Nanobody substitutions against FluMu protein gp41

The target is the Mu-like prophage FluMu protein gp41 from Luteibacter yeojuensis.

Target sequence: MNMEATKLDMEITGQLAVGLPHNGMRHREFVLRAALAGDTIGAQLAYPDGPYSLIAVDQLRRQLVRVGTIPLEQITTDYLSRELLDLDYKVIQAAERRLEKKLMQASAESSTGDASNTSSSVTATD

Starting nanobody, numbered sequentially along the chain: QVQLQESGGGLVQAGGSLRLSCAASGGTSSLGAMAWFRQAPGKAREFAAGINLYDGSTDYEDSVKGRFTISRDNAKNTMYLQMNSLKPEDTAVYYCAALKYYAGPIITDEDDYDYWGKGTQVTVSS

Predicted complex (target, then binder):
């Protein structure tokens, strides 16, 4: 998908609170891209009998562009299931919500040509 | 529901000191970022100081660097802003802000913080 003309940034950089272990160190920096329908479909096809939490982790795996210097092929759904702390899963989910908010703001600004002054975010409840 | 309450504002002569407090309550266990913003008369609200609650890192707006110190007491769920060498230009309403599940670099954009206090007035007389 070419987004140059729309100025949409489809990725967000964040940092894990604890990080993922690889080669004797904890990797905290991550890059997450926006979910596409294919990510959800692909995860459901990979795990057609669930459980839903496994489908969710596999979808997350598909959206992770990078975690530190860990080779991407080693960031498997099984690896994430064993090594990603629940706190850090929530950190990634919060980053995804921030990315979605920014995409909505950028889309609104692009369509009007003026920045809106009414950019109150919708806060997700825990 | 996270709730933030500022205290410690008041009137002080130039060159003096104040210590602001922000007490957090209601689901505070996963707060990852907190910050102080301030709004001077007739001006936009601006970032003053921030702290990453996971790693303790801090950052400051240039005009307050070296004079203001942000800190926190995890046991009391309270963030502080020690303000020294106060100037009339520091006169503003000071707001406490917070965000859950964030472990990255200090956020300076007010739109990224989900929880806000009501503000406390600081007035620095010449």

All structures and binding effects here are computed rather than measured, and they may be mistaken.

The first design makes the substitution D111I in the binder's CDR3, and the modeled complex suggests that it tightens binding relative to the starting nanobody. Asp111 offers a backbone hydrogen bond to target Lys101. Ile111 keeps that bond and also rests against target Lys101 and Gln105, whose side-chain methylenes plausibly suit a nonpolar neighbor. Nearby, binder Asp109 and Asp112 gain salt bridges to target Lys102, and Asp112 settles against target Arg98, while binder Asp55 loses its salt bridge to target Arg28. The benefit may therefore extend beyond the isoleucine itself. D111I is carried forward as the baseline.

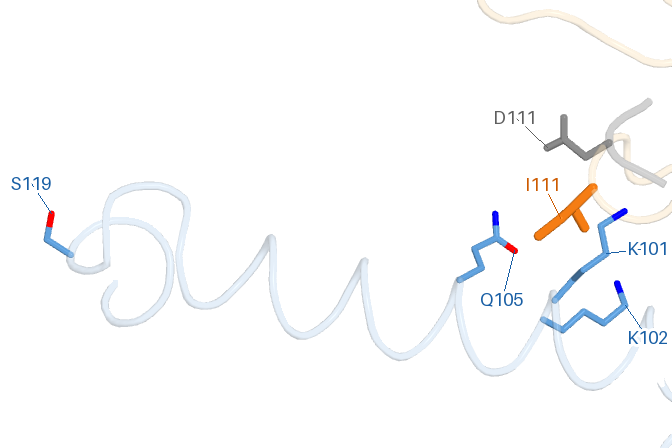
D111I beside target Lys101, Lys102 and Gln105, with the old side chain in gray, the new one in orange and target residues in blue. Dashes in these pictures mark polar contacts in a single prediction; the description keeps to bonds found in a majority of the models.

For the variant combining Y102I and D109M, both in CDR3, predicted affinity falls far below the baseline. Binder Tyr102 normally lies against target Arg98, and Asp109 pairs with target Lys102. The design gives up both an aromatic ring and a negative charge, and it yields no reliable pose, so the loss cannot be assigned to either.

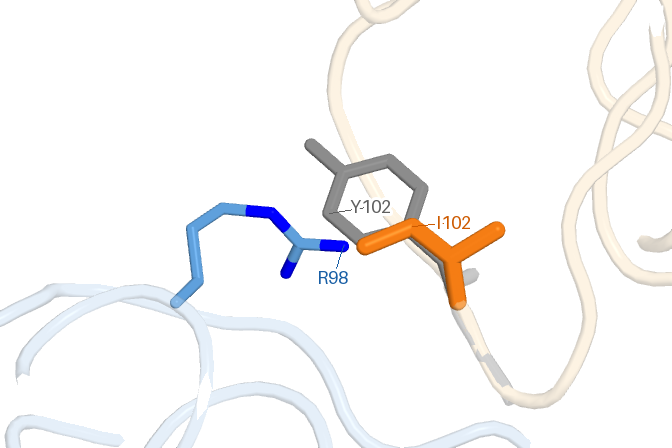
Y102I with target Arg98.

Pairing Y101P with D112Y is likely a major setback. In the baseline, CDR3 residue Tyr101 covers Leu87, Lys90 and Val91 on a target helix, while Asp112 meets target Arg98 and Lys102. Proline lacks the reach of tyrosine, and a tyrosine at 112 cannot form a salt bridge. Either could matter, but the variant's placement is too uncertain to show new contacts.

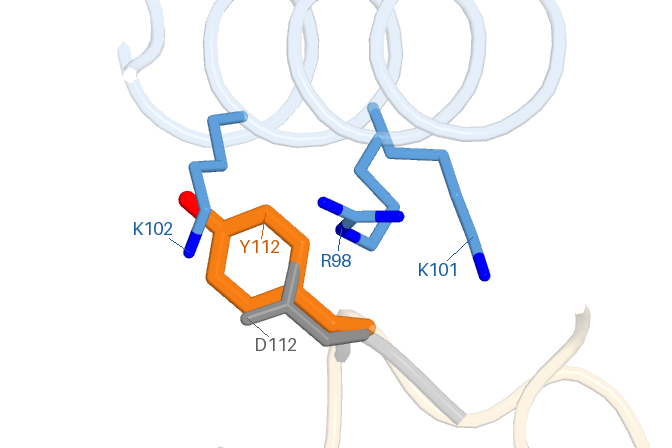
D112Y overlaid on the baseline pose, with target Arg98, Lys101 and Lys102.

Modeling suggests that Y102E alone loosens binding compared with the baseline. Binder Glu102 forms a salt bridge with target Arg98 where the tyrosine ring used to lie, and binder Ile107 now leans on the same arginine. Complementary charge is apparently not enough here. An aromatic face may serve the arginine better than an exposed ion pair that competes with water.

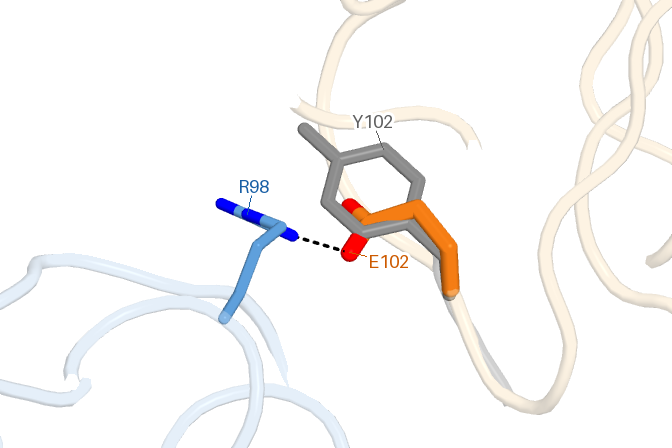
Y102E with target Arg98.

For the Y101A and I111E variant, computed affinity declines sharply. Alanine removes the ring that spans target Leu87, Lys90 and Val91, and glutamate puts an acid back where isoleucine meets target Lys101 and Gln105. Nonpolar surface thus shrinks at both CDR3 sites, a plausible cause, although no dependable complex emerges and the effects cannot be separated.

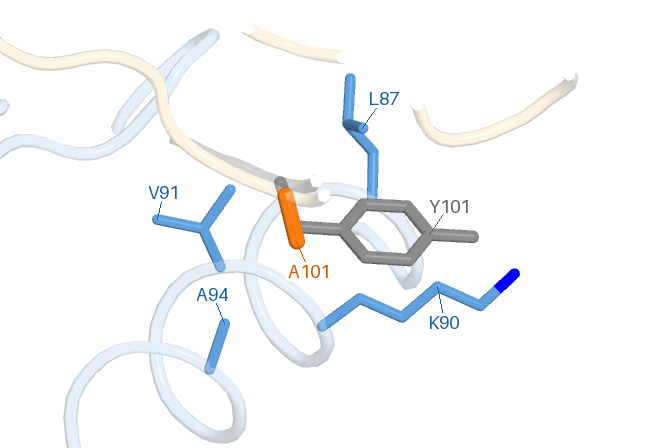
Y101A with target Leu87, Lys90, Val91 and Ala94.

Y54L together with Y101P is likely a large step backward. Binder Tyr54, in CDR2, sits against Ala17 in a target loop, and Tyr101 sits on the helical patch around target Leu87. With both rings replaced, the prediction cannot settle on a binding mode. Because proline accompanies it, this design says little about leucine at 54.

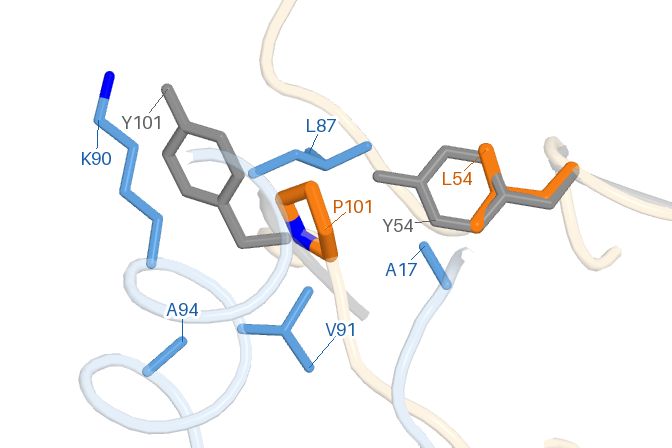
Y54L and Y101P overlaid on the baseline pose, with target Ala17, Leu87, Lys90 and Val91.

The modeled complex suggests that D112G greatly loosens binding. Binder Asp112 lies against target Arg98 and forms a salt bridge with target Lys102, whereas glycine only grazes the arginine. The bridge from binder Asp109 to Lys102 disappears too. As a lone substitution, this points to Asp112 as an important contact that may also steady the surrounding CDR3 loop.

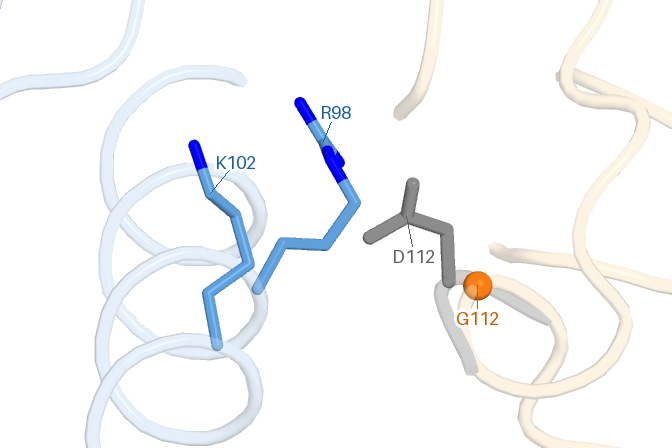
D112G with target Arg98 and Lys102.

For the Y101D variant, predicted affinity declines. Binder Asp101 still touches target Lys90 but loses the contacts that tyrosine makes with target Leu87 and Val91. A short, charged side chain seems a poor cover for these hydrophobic residues, even with a lysine beside them.

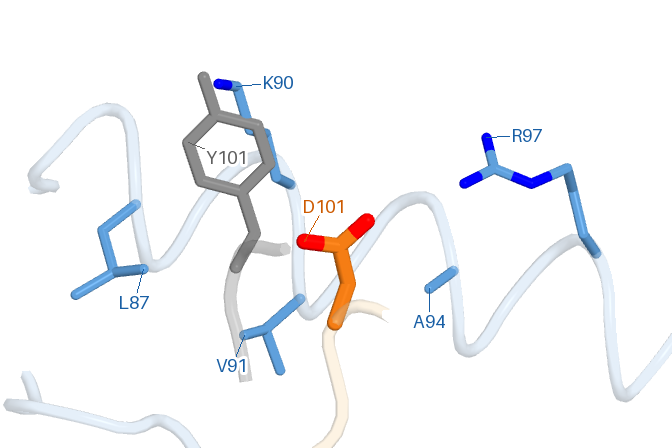
Y101D with target Leu87, Lys90, Val91, Ala94 and Arg97.

The CDR3 combination of D109S and Y113R is likely a severe setback. Binder Asp109 has a salt bridge to target Lys102, and Tyr113 only brushes target Lys101, but neither replacement keeps a stable contact. The pose shifts, and binder Ile111 loses its backbone hydrogen bond and its packing with target Lys101 and Gln105. Removing an acid and adding a base near this lysine-rich helix may be responsible, though neither change is tested alone.

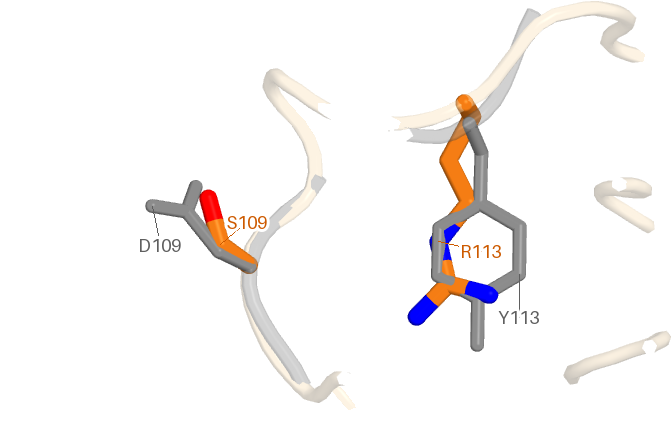
D109S and Y113R, with the baseline binder overlaid on the variant's pose and no target residue near enough to draw.

The prediction for G104L with I111H is much looser binding than the baseline. Binder Gly104, in CDR3, makes only glancing contact with target Gln15, and leucine there could crowd the interface or restrict the loop. Histidine puts a polar ring where Ile111 fits against target Lys101 and Gln105. No trustworthy pose results, so both explanations remain conjecture.

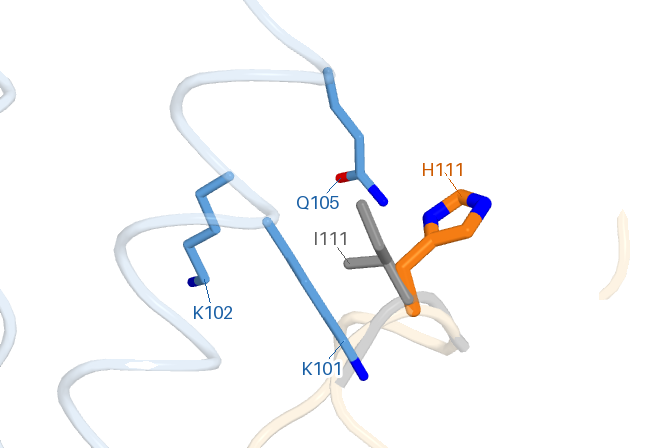
I111H with target Lys101, Lys102 and Gln105.

For the D112R variant, modeled affinity drops steeply. The substitution replaces the binder's acid beside target Arg98 and Lys102 with a larger, positive side chain. The complex is not confidently resolved, but a lost salt bridge and added repulsion are reasonable inferences. Together with D112G, this argues for retaining aspartate.

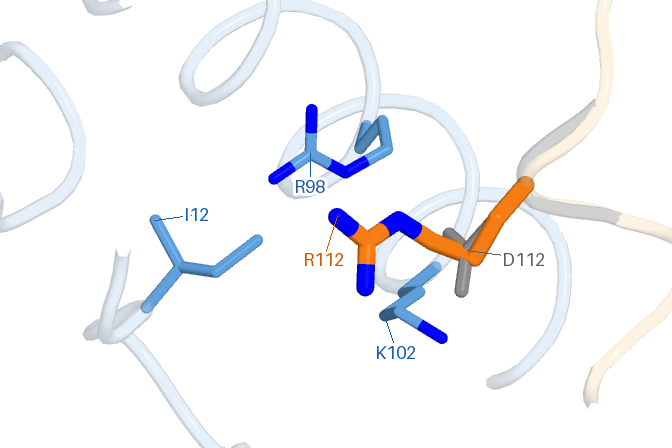
D112R overlaid on the baseline pose, with target Ile12, Arg98 and Lys102.

Y101P on its own is likely a major setback. Proline removes the binder's broad contact with target Leu87, Lys90 and Val91 and constrains the CDR3 backbone, and the nanobody has no well-defined position on the target. This substitution is enough to produce a loss like those of the earlier designs containing it, so their partner substitutions cannot be judged from those results.

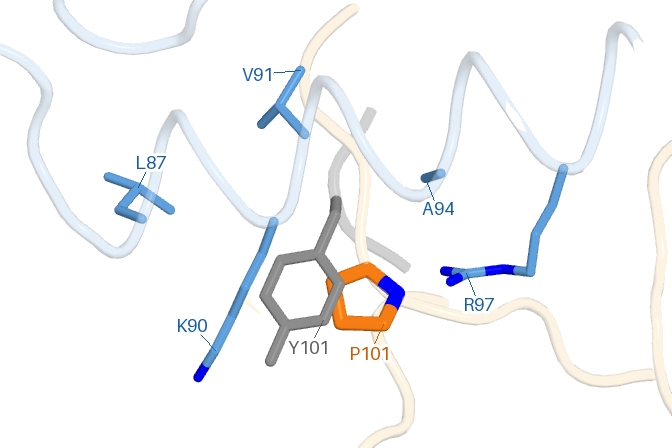
Y101P with target Leu87, Lys90, Val91, Ala94 and Arg97.

The model suggests that Y102R with A103L markedly loosens binding. Binder Tyr102 lies along target Arg98, while its CDR3 neighbor Ala103 nestles against target Ala17 and makes a backbone hydrogen bond to target Arg28. Arginine could repel Arg98, and leucine could be too bulky for the alanine's place. Without a credible pose, neither possibility can be singled out.

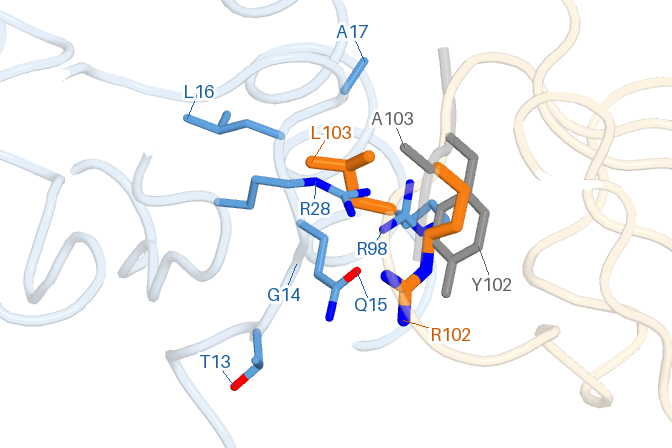
Y102R and A103L overlaid on the baseline pose, with target residues Thr13 through Ala17, Arg28 and Arg98.

For the L99E and Y101P variant, expected affinity declines heavily. Binder Leu99, in CDR3, has only marginal contact with target Arg98, and the docking is too uncertain to tell whether glutamate reaches that arginine. The acid does not make up for the proline, which again strips the tyrosine from target Leu87, Lys90 and Val91.

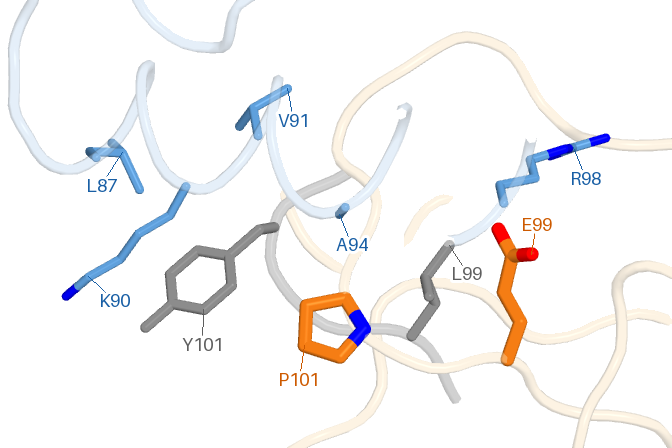
L99E and Y101P with target Leu87, Lys90, Val91, Ala94 and Arg98.

Y101E combined with D112E is likely a large setback. Binder Glu101 touches target Lys90 and gains a salt bridge to target Arg97, but leaves target Leu87 and Val91. Glu112 keeps the bridge to target Lys102 but no longer rests on target Arg98. Elsewhere, binder Asp55 regains its bridge to target Arg28, Asp109 loses its bridge to Lys102, and Ile111 stops packing against target Lys101. The new ion pairs apparently cannot repay the lost packing, though each substitution's share is unknown.

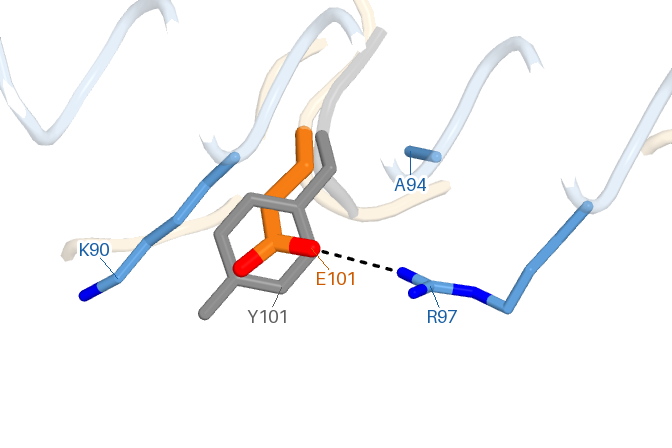
Y101E with target Lys90, Ala94 and Arg97, the baseline binder overlaid on the variant's pose.

The modeled complex suggests that Y54R with I107L tightens binding relative to the baseline. In CDR2, Arg54 trades the tyrosine's side-chain packing for a hydrogen bond to the backbone of target Ala17, at the price of sitting near the like charge of target Arg28. In CDR3, Leu107 lies against target Arg98, which isoleucine hardly reaches, perhaps because leucine branches farther from the backbone. Binder Asp109 loses its bridge to target Lys102, so that pair appears dispensable. Either substitution could supply the gain, and both are carried forward.

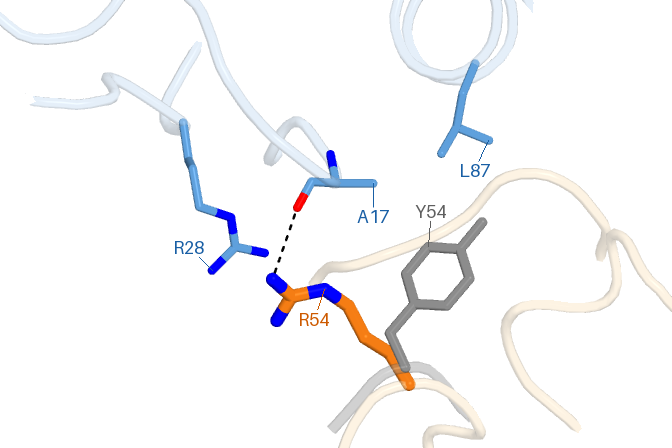
Y54R with target Ala17, Arg28 and Leu87.

This design, carrying Y54R, I107L and D111I, is the best overall. It is predicted to bind far better than the starting nanobody, and its interface is modeled with confidence.

Final sequence: QVQLQESGGGLVQAGGSLRLSCAASGGTSSLGAMAWFRQAPGKAREFAAGINLRDGSTDYEDSVKGRFTISRDNAKNTMYLQMNSLKPEDTAVYYCAALKYYAGPILTDEIDYDYWGKGTQVTVSS

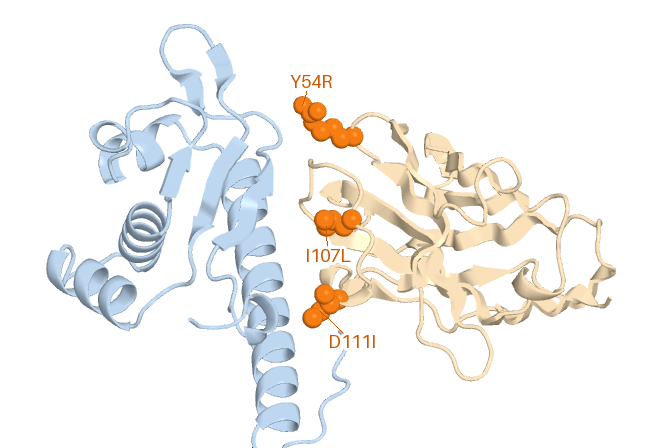
The final complex, with the target in pale blue, the binder in pale orange and the side chains changed by Y54R, I107L and D111I as orange spheres.

The predictions favor a CDR3 that lays aromatic and aliphatic side chains along the target's helical surface from Leu87 to Gln105. Binder position 101 needs a large side chain to cover target Leu87, Lys90 and Val91, and tyrosine outperforms everything tried there. Target Arg98 is best served by binder Tyr102, with Leu107 and Asp112 alongside. At binder position 111, isoleucine is preferred, contacting target Lys101, Lys102 and Gln105 while its backbone bonds to Lys101.

The best-supported charge is binder Asp112, paired with target Lys102. In the final model, binder Asp114 also bridges to target Lys101, although it lies near the like-charged target Asp126 and is never varied. On the target's loops, binder Ala103 contacts Ala17 and bonds through its backbone to Arg28, and binder Arg54 is compatible with the site despite the neighboring positive charge.

The predictions argue against proline at binder position 101, glycine or arginine at 112, and trading either CDR3 tyrosine at the interface for an acid. Added bulk at 103 or 104 and added positive charge at 102 or 113 are suspect, but appear only in combinations. Although this surface is rich in lysine and arginine, the models favor preserving close packing over gaining salt bridges at its expense.